Mutations in a nanobody directed at a bacterial VOC family protein

Target, a bacterial VOC family protein: MRSFHHMGLPTDERQPGEEYVAETKVYVTDPRAHRYKVEYLRYEPDTPVTGPVRDLPHIAYKVDDFETAMAEGKVLLGPFNPTPGLRVVFVEIDGAVVEFMEFERDSDLPWG

Starting nanobody, numbered sequentially along the chain: EVQLVESGGGLVQAGGSLRLSCVASGIDIGDDSMAWYRQPPGNERDWVATIEDDRLLYADSVKGRFTVSRDNAKNTLYLQMNSLEPEDTATYYCWDGTGFIWGQGTLVTVSS

Backbone model:
């Protein structure tokens, strides 16, 4: 099963409510607070994130078949755990950057 | 100071084998999601393999030929590469997905 979670949108502009993620050197917003589920990402110039994942918008799906979903395209970045209890991977499918998300539990995670 | 240092690259004939090592210092890679990527000359960085606990994941292009493993006592990640092909020519990078840390790379050249 695959359900839409958010659209990630890189930006150079500071956003209300952004929080810093030191490992990826990015300021991110909580997409659940946005009426259209947009996650803004403001990367610092020296971010270790490169290529399409940094440069392009992405669409993210919560999945229960993570390894099958991962195999549907070319892996761009991951798998990795941006927060405990969440595993993600970024994949190129038909020219789009798609994020697949696997949650240990659905109801209480900041992004779930 | 946290570092990942790759070694074991070199020139090898098609059909040959190499074993790459990635020694970590400043962190314990124990349960981290660890991966190998490669960057062919003039191309983007491609995912090769991931080890996460007991899960081993491989790009289709290397399945059956490459094996990722780790030795926690030596704090070292390995990539055994067999049946090498010219298309495997690339700089190979070690990645710690939990800490989001890249190594400096080791060059593998496969001659026909």

All structures and binding outcomes here were predicted by computation, and none was measured experimentally.

1. The first variant carried E52L in the binder's CDR2, where the glutamate had formed a salt bridge with target R87. A large gain in affinity was predicted, and the variant became the parent. L52 lay against target P79, F80 and R87, while binder S33 reached F80 and binder D53 hydrogen-bonded to target N81. Closer fitting around this loop may have outweighed the lost charge pair in this setting.

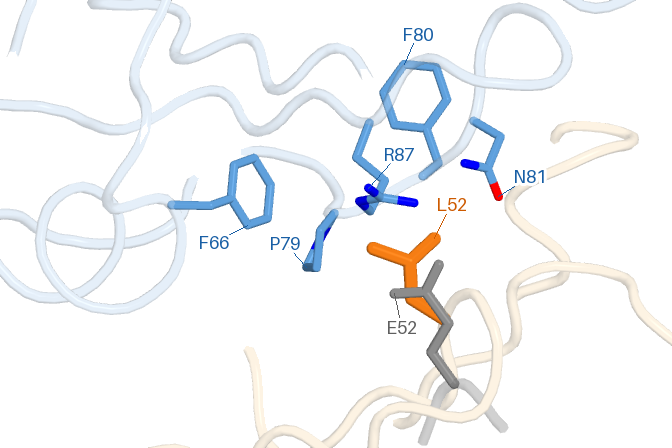
E52L beside target P79, F80, N81 and R87, with the old side chain gray, the new one orange and target residues blue. Each close-up shows one of several predicted models, with close polar atoms joined by dashes; a bond that most other predictions lack is treated as absent in the text.

2. F100K replaced a CDR3 ring that touched target E23, T24, P48, V49, L77 and F80. Introducing it sharply decreased predicted affinity, and the parent was kept. The variant could not be placed reliably on the target, probably because a charged, flexible chain was a poor substitute in such largely nonpolar surroundings.

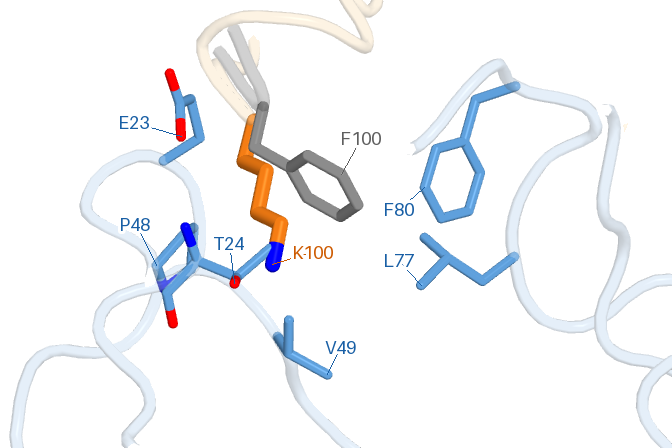
F100K, overlaid on the parent's pose, among target T24, P48, V49, L77 and F80.

3. R55K, L57E and G97R were made together. In CDR2, R55 had formed salt bridges with target E67 and E102 while lying against the like-charged R87, and L57 had touched E67. In CDR3, G97 had grazed target F80. Predicted binding fell far behind that of the parent, which was retained. No dependable binding geometry emerged. Repulsion between the new glutamate and target E67 was plausible, but the three effects could not be separated.

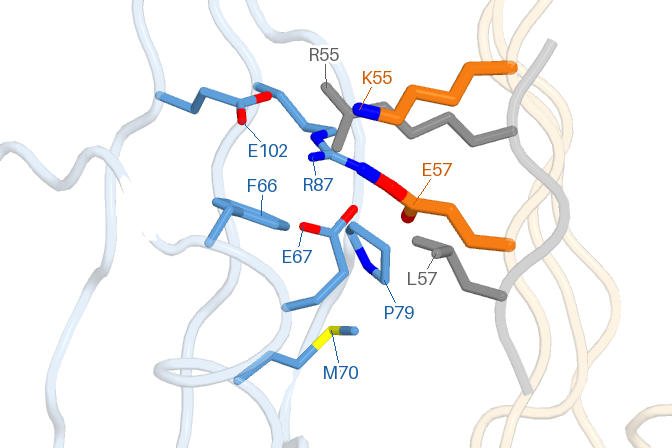
R55K and L57E near target E67, M70, R87 and E102.

4. L57Y alone replaced the leucine resting against target E67. Its computed effect on binding was favorable, and it was carried forward. Y57 hydrogen-bonded to target E67 and R87 and lay against E67, M70 and P79. Binder W47 and T50 also gained hydrogen bonds to the target backbone at G78, and binder W102 gained one at P48. Tyrosine probably suited this mixed surface by offering both a broad ring and a polar tip.

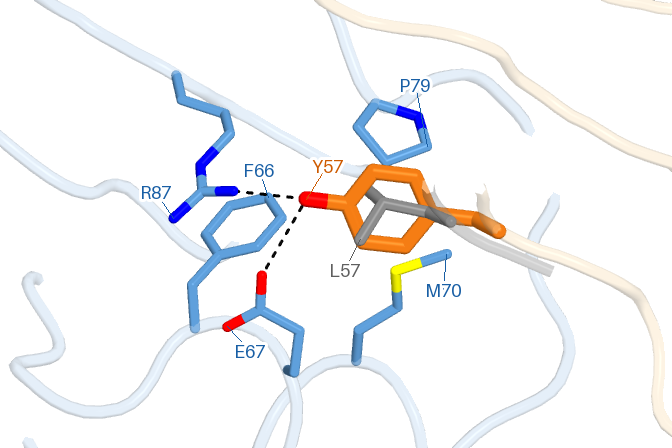
L57Y with target E67, M70, P79 and R87.

5. Y57P exchanged that tyrosine, bonded to target E67 and R87, for proline. The substitution greatly reduced modelled affinity and was dropped. P57 touched only target M70, and new salt bridges from binder D53 and R55 did not compensate. Proline lacked the reach and the hydrogen-bond donor, and may also have strained the backbone.

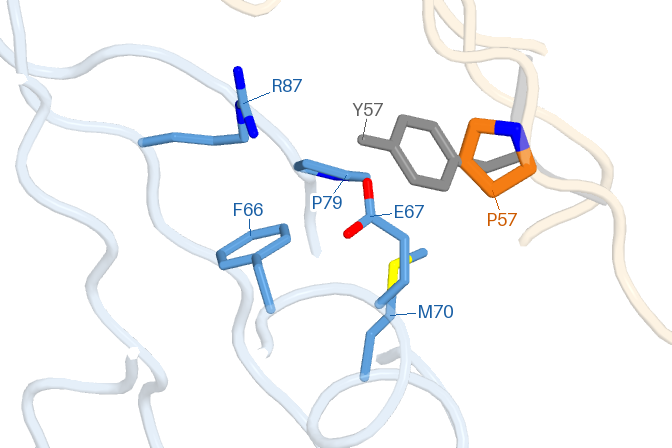
Y57P with target E67, M70, P79 and R87.

6. G99N added a side chain in CDR3, where glycine had only brushed target E23. With it, the binder was expected to grip about as well as before, and the parent stayed. N99 made the same marginal contact, suggesting a position at the edge of the interface.

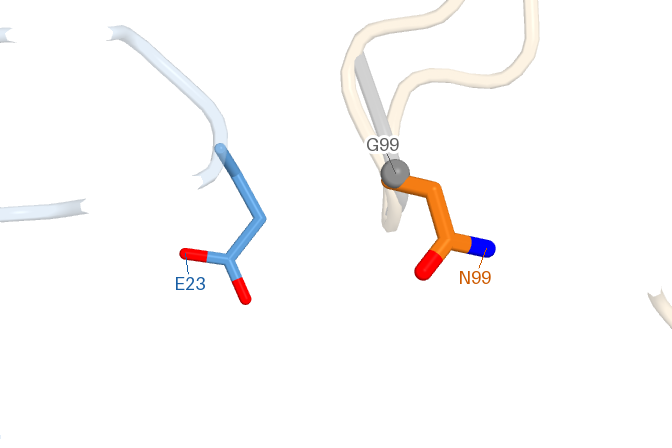
G99N beside target E23.

7. W95F, G97T and G99N were combined in CDR3. W95 had covered target L77, G78 and F80, while the two glycines had skimmed F80 and E23, respectively. A gain in affinity was predicted, and all three mutations entered the parent. F95 kept only the L77 contact, T97 settled against F80, and N99 remained peripheral. The hydrogen bond from binder Y37 moved along the target backbone from G78 to L76, and binder W47 lost its bond to G78. Since G99N alone had been neutral, repacking at 95 and 97 was the likelier cause, although neither mutation was isolated.

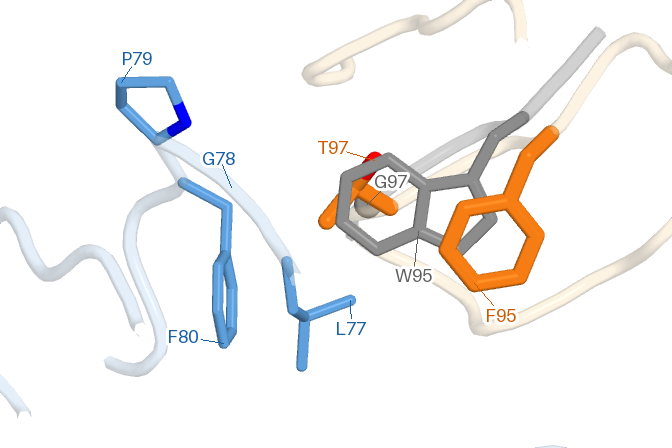
W95F and G97T along target L77, G78, P79 and F80.

8. S33A, Y57N and F95L altered all three CDRs. S33 had hydrogen-bonded to the backbone of target P79 and touched F80, Y57 had spanned E67, M70, P79 and R87, and F95 had rested on L77. Introducing the set steeply decreased predicted affinity, so it was discarded. A33 kept the F80 contact without the hydrogen bond, N57 held E67 and M70 but lost P79 and R87, and L95 scarcely reached L77. Each smaller residue gave something up, and none could be blamed alone.

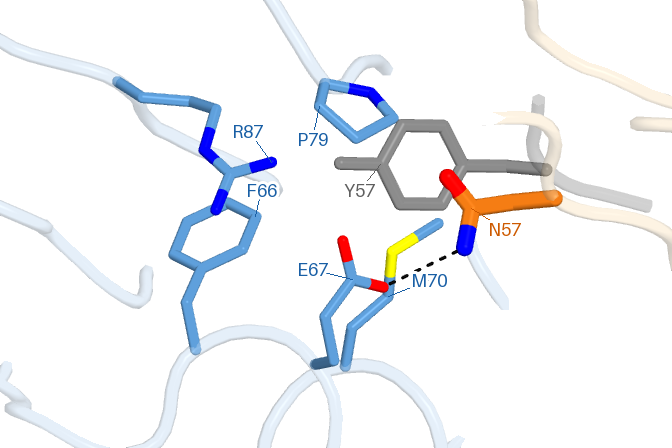
Y57N with target E67, M70, P79 and R87.

9. L52S shortened the binder side chain lying against target P79, F80 and R87. Computed binding resembled that of the parent, which was kept. S52 made only a glancing contact with P79, so the leucine's packing appeared dispensable in this parent.

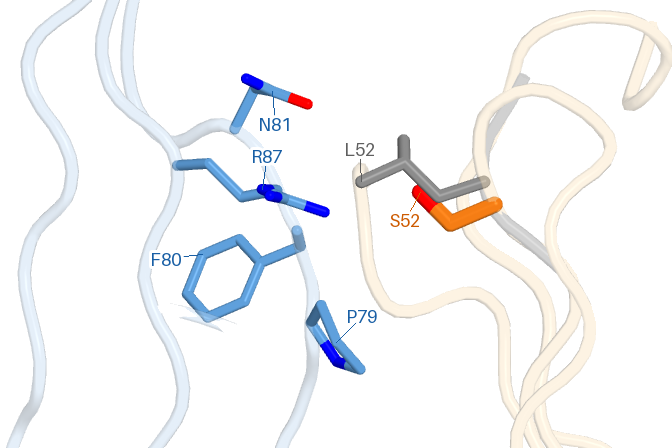
L52S near target P79, F80, N81 and R87.

10. S33K replaced the CDR1 serine that bonded to the backbone of target P79 and touched F80. Its predicted effect on binding was strongly unfavorable, and the serine stayed. The model found no convincing placement for the variant. A long, charged chain probably could not fit where a small hydroxyl had approached the target backbone.

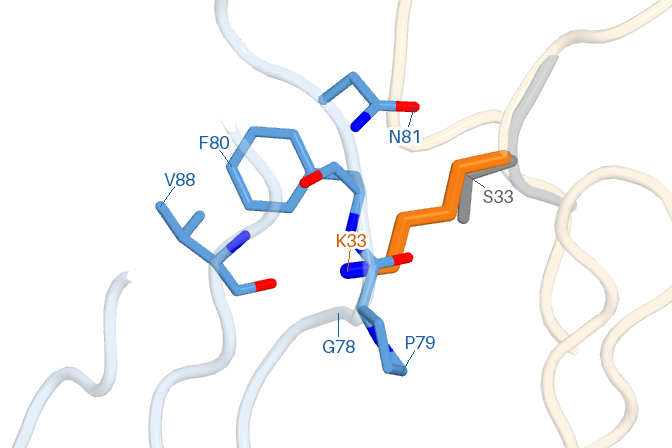
S33K, overlaid on the parent's pose, beside target G78, P79, F80 and N81.

11. F100V replaced the binder ring that now contacted target T24, P48, V49, L77 and F80. The substitution reduced modelled affinity and was not kept. V100 reached only E23 and P48, and binder W102 lost its hydrogen bond to the P48 backbone. Taken with the lysine result, this suggested that the site needed both bulk and nonpolar character.

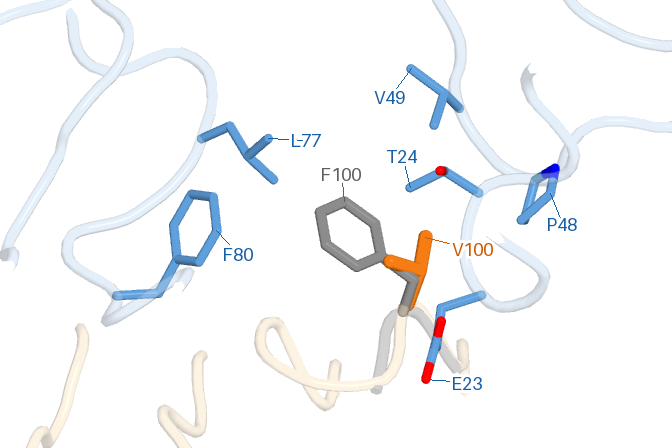
F100V among target E23, T24, P48, V49, L77 and F80.

12. Y57R put a positive charge in place of the binder tyrosine that bonded to target E67 and R87 and covered M70 and P79. The binder was predicted to grip about equally well, and the parent was unchanged. R57 formed a salt bridge with E67 and still covered M70 and P79, but lay near the like-charged R87. Attraction and repulsion may have roughly balanced.

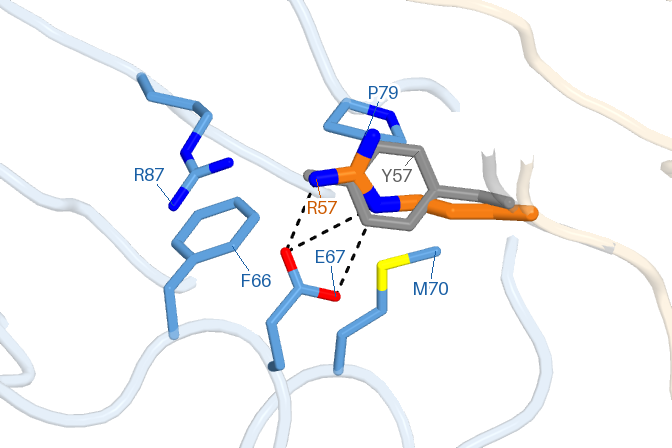
Y57R with target E67, M70, P79 and R87.

13. Y57W offered a larger ring for the same contacts with target E67, M70, P79 and R87. No appreciable change in affinity was predicted, and tyrosine was retained. W57 hydrogen-bonded to E67 and lay against E67, M70 and P79. The missing hydrogen bond to R87 therefore seemed inessential.

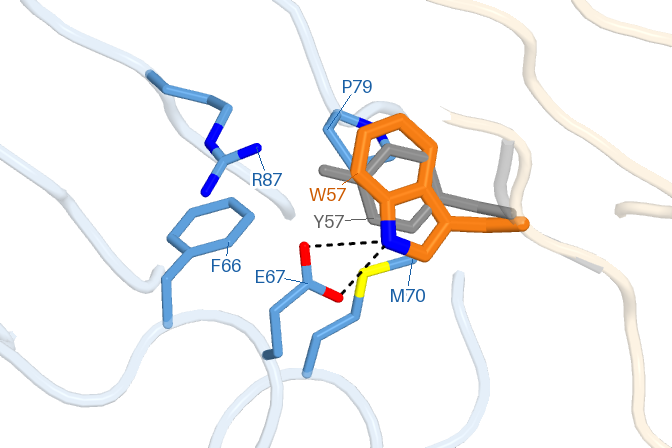
Y57W with target E67, M70, P79 and R87.

14. Y57L restored the starting residue in place of the tyrosine bonded to target E67 and R87. Introducing it markedly decreased computed affinity, and the parent stood. L57 touched M70 and P79 but formed neither hydrogen bond, and binder Y37 lost its bond to the target L76 backbone. The residues that served well here, tyrosine, arginine and tryptophan, apparently did so by combining nonpolar contact with a polar link to E67.

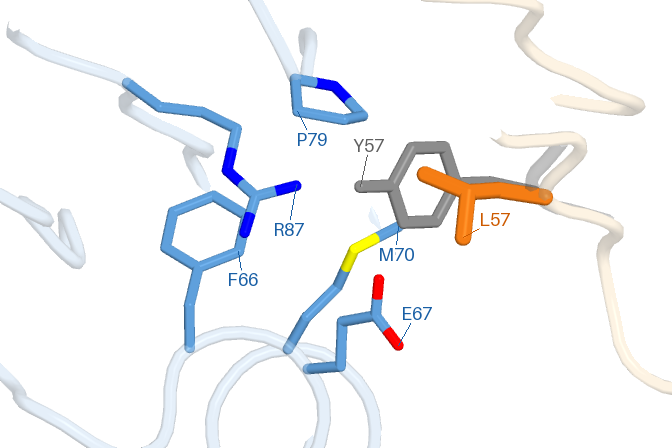
Y57L with target E67, M70, P79 and R87.

15. L52E returned glutamate to the binder position where leucine touched target P79, F80 and R87. Predicted binding was similar to that of the parent, which was retained. E52 touched P79 and R87 and restored the salt bridge with R87. The contacts did not explain why this exchange had mattered so much in the first variant. The intervening mutations may have made the interface less dependent on position 52.

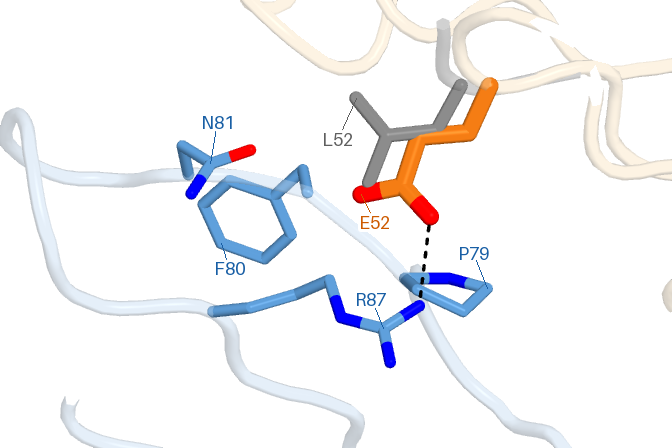
L52E near target P79, F80, N81 and R87.

16. T50F, T97I and F100E were made together. In CDR2, T50 had hydrogen-bonded to the backbone of target G78 and touched G78 and P79. In CDR3, T97 had rested on F80, and F100 on T24, P48, V49, L77 and F80. The computed effect on binding was strongly unfavorable, and the set was rejected. How the variant would sit on the target remained unresolved. A charge at 100 and crowding at 50 were both plausible causes, but neither was isolated.

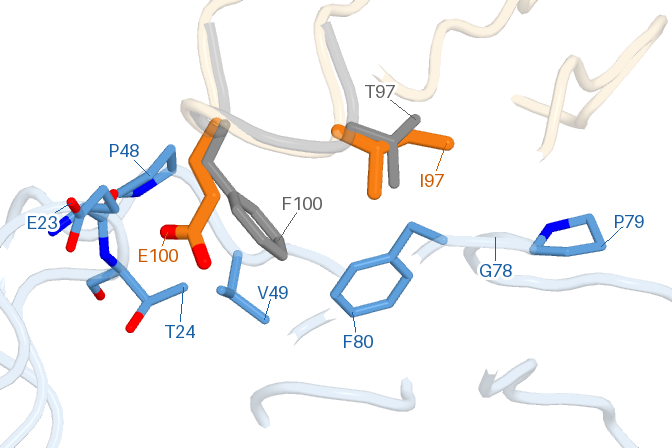
F100E and T97I, overlaid on the parent's pose, near target E23, P48, V49 and F80.

The best design was the seventh variant, carrying E52L, L57Y, W95F, G97T and G99N. Its interface was modelled with confidence, and it was predicted to bind far better than the starting nanobody.

Final sequence: EVQLVESGGGLVQAGGSLRLSCVASGIDIGDDSMAWYRQPPGNERDWVATILDDRLYYADSVKGRFTVSRDNAKNTLYLQMNSLEPEDTATYYCFDTTNFIWGQGTLVTVSS

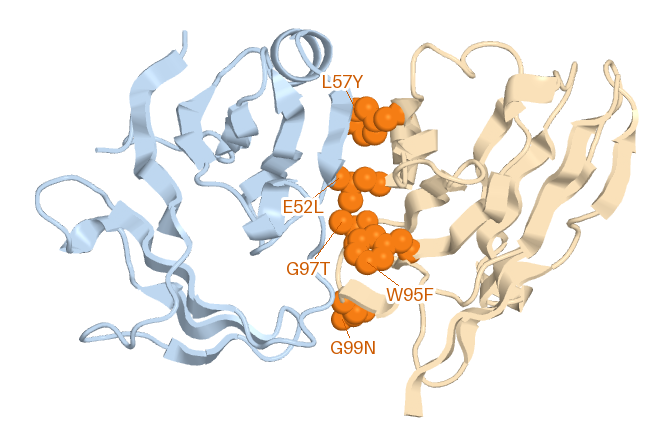
The final complex, with the target pale blue, the binder pale orange and the side chains that differ from the start shown as orange spheres.

The predictions favored a binder that followed the target from K74 to F80. Binder Y37, T50 and S33 hydrogen-bonded to the backbone of L76, G78 and P79, respectively, and binder W102 to that of P48. Binder D46 paired with target K74, and binder W47 covered M70 and V75. Of these six positions only 33 was varied alone, and there the small serine was strongly preferred to lysine.

The clearest predicted preferences lay at binder positions 100 and 57. Position 100 favored a large nonpolar ring against target T24, P48, V49, L77 and F80. Position 57 favored a large residue able to bond to E67 while covering M70 and P79, whether tyrosine, tryptophan or arginine. F95 and T97 were favored as part of a set, against target L77 and F80. Position 52 accepted leucine, serine or glutamate once the other mutations were in place, and position 99 accepted glycine or asparagine. The predictions argued against lysine at 33, a charged or small residue at 100, and leucine or proline at 57.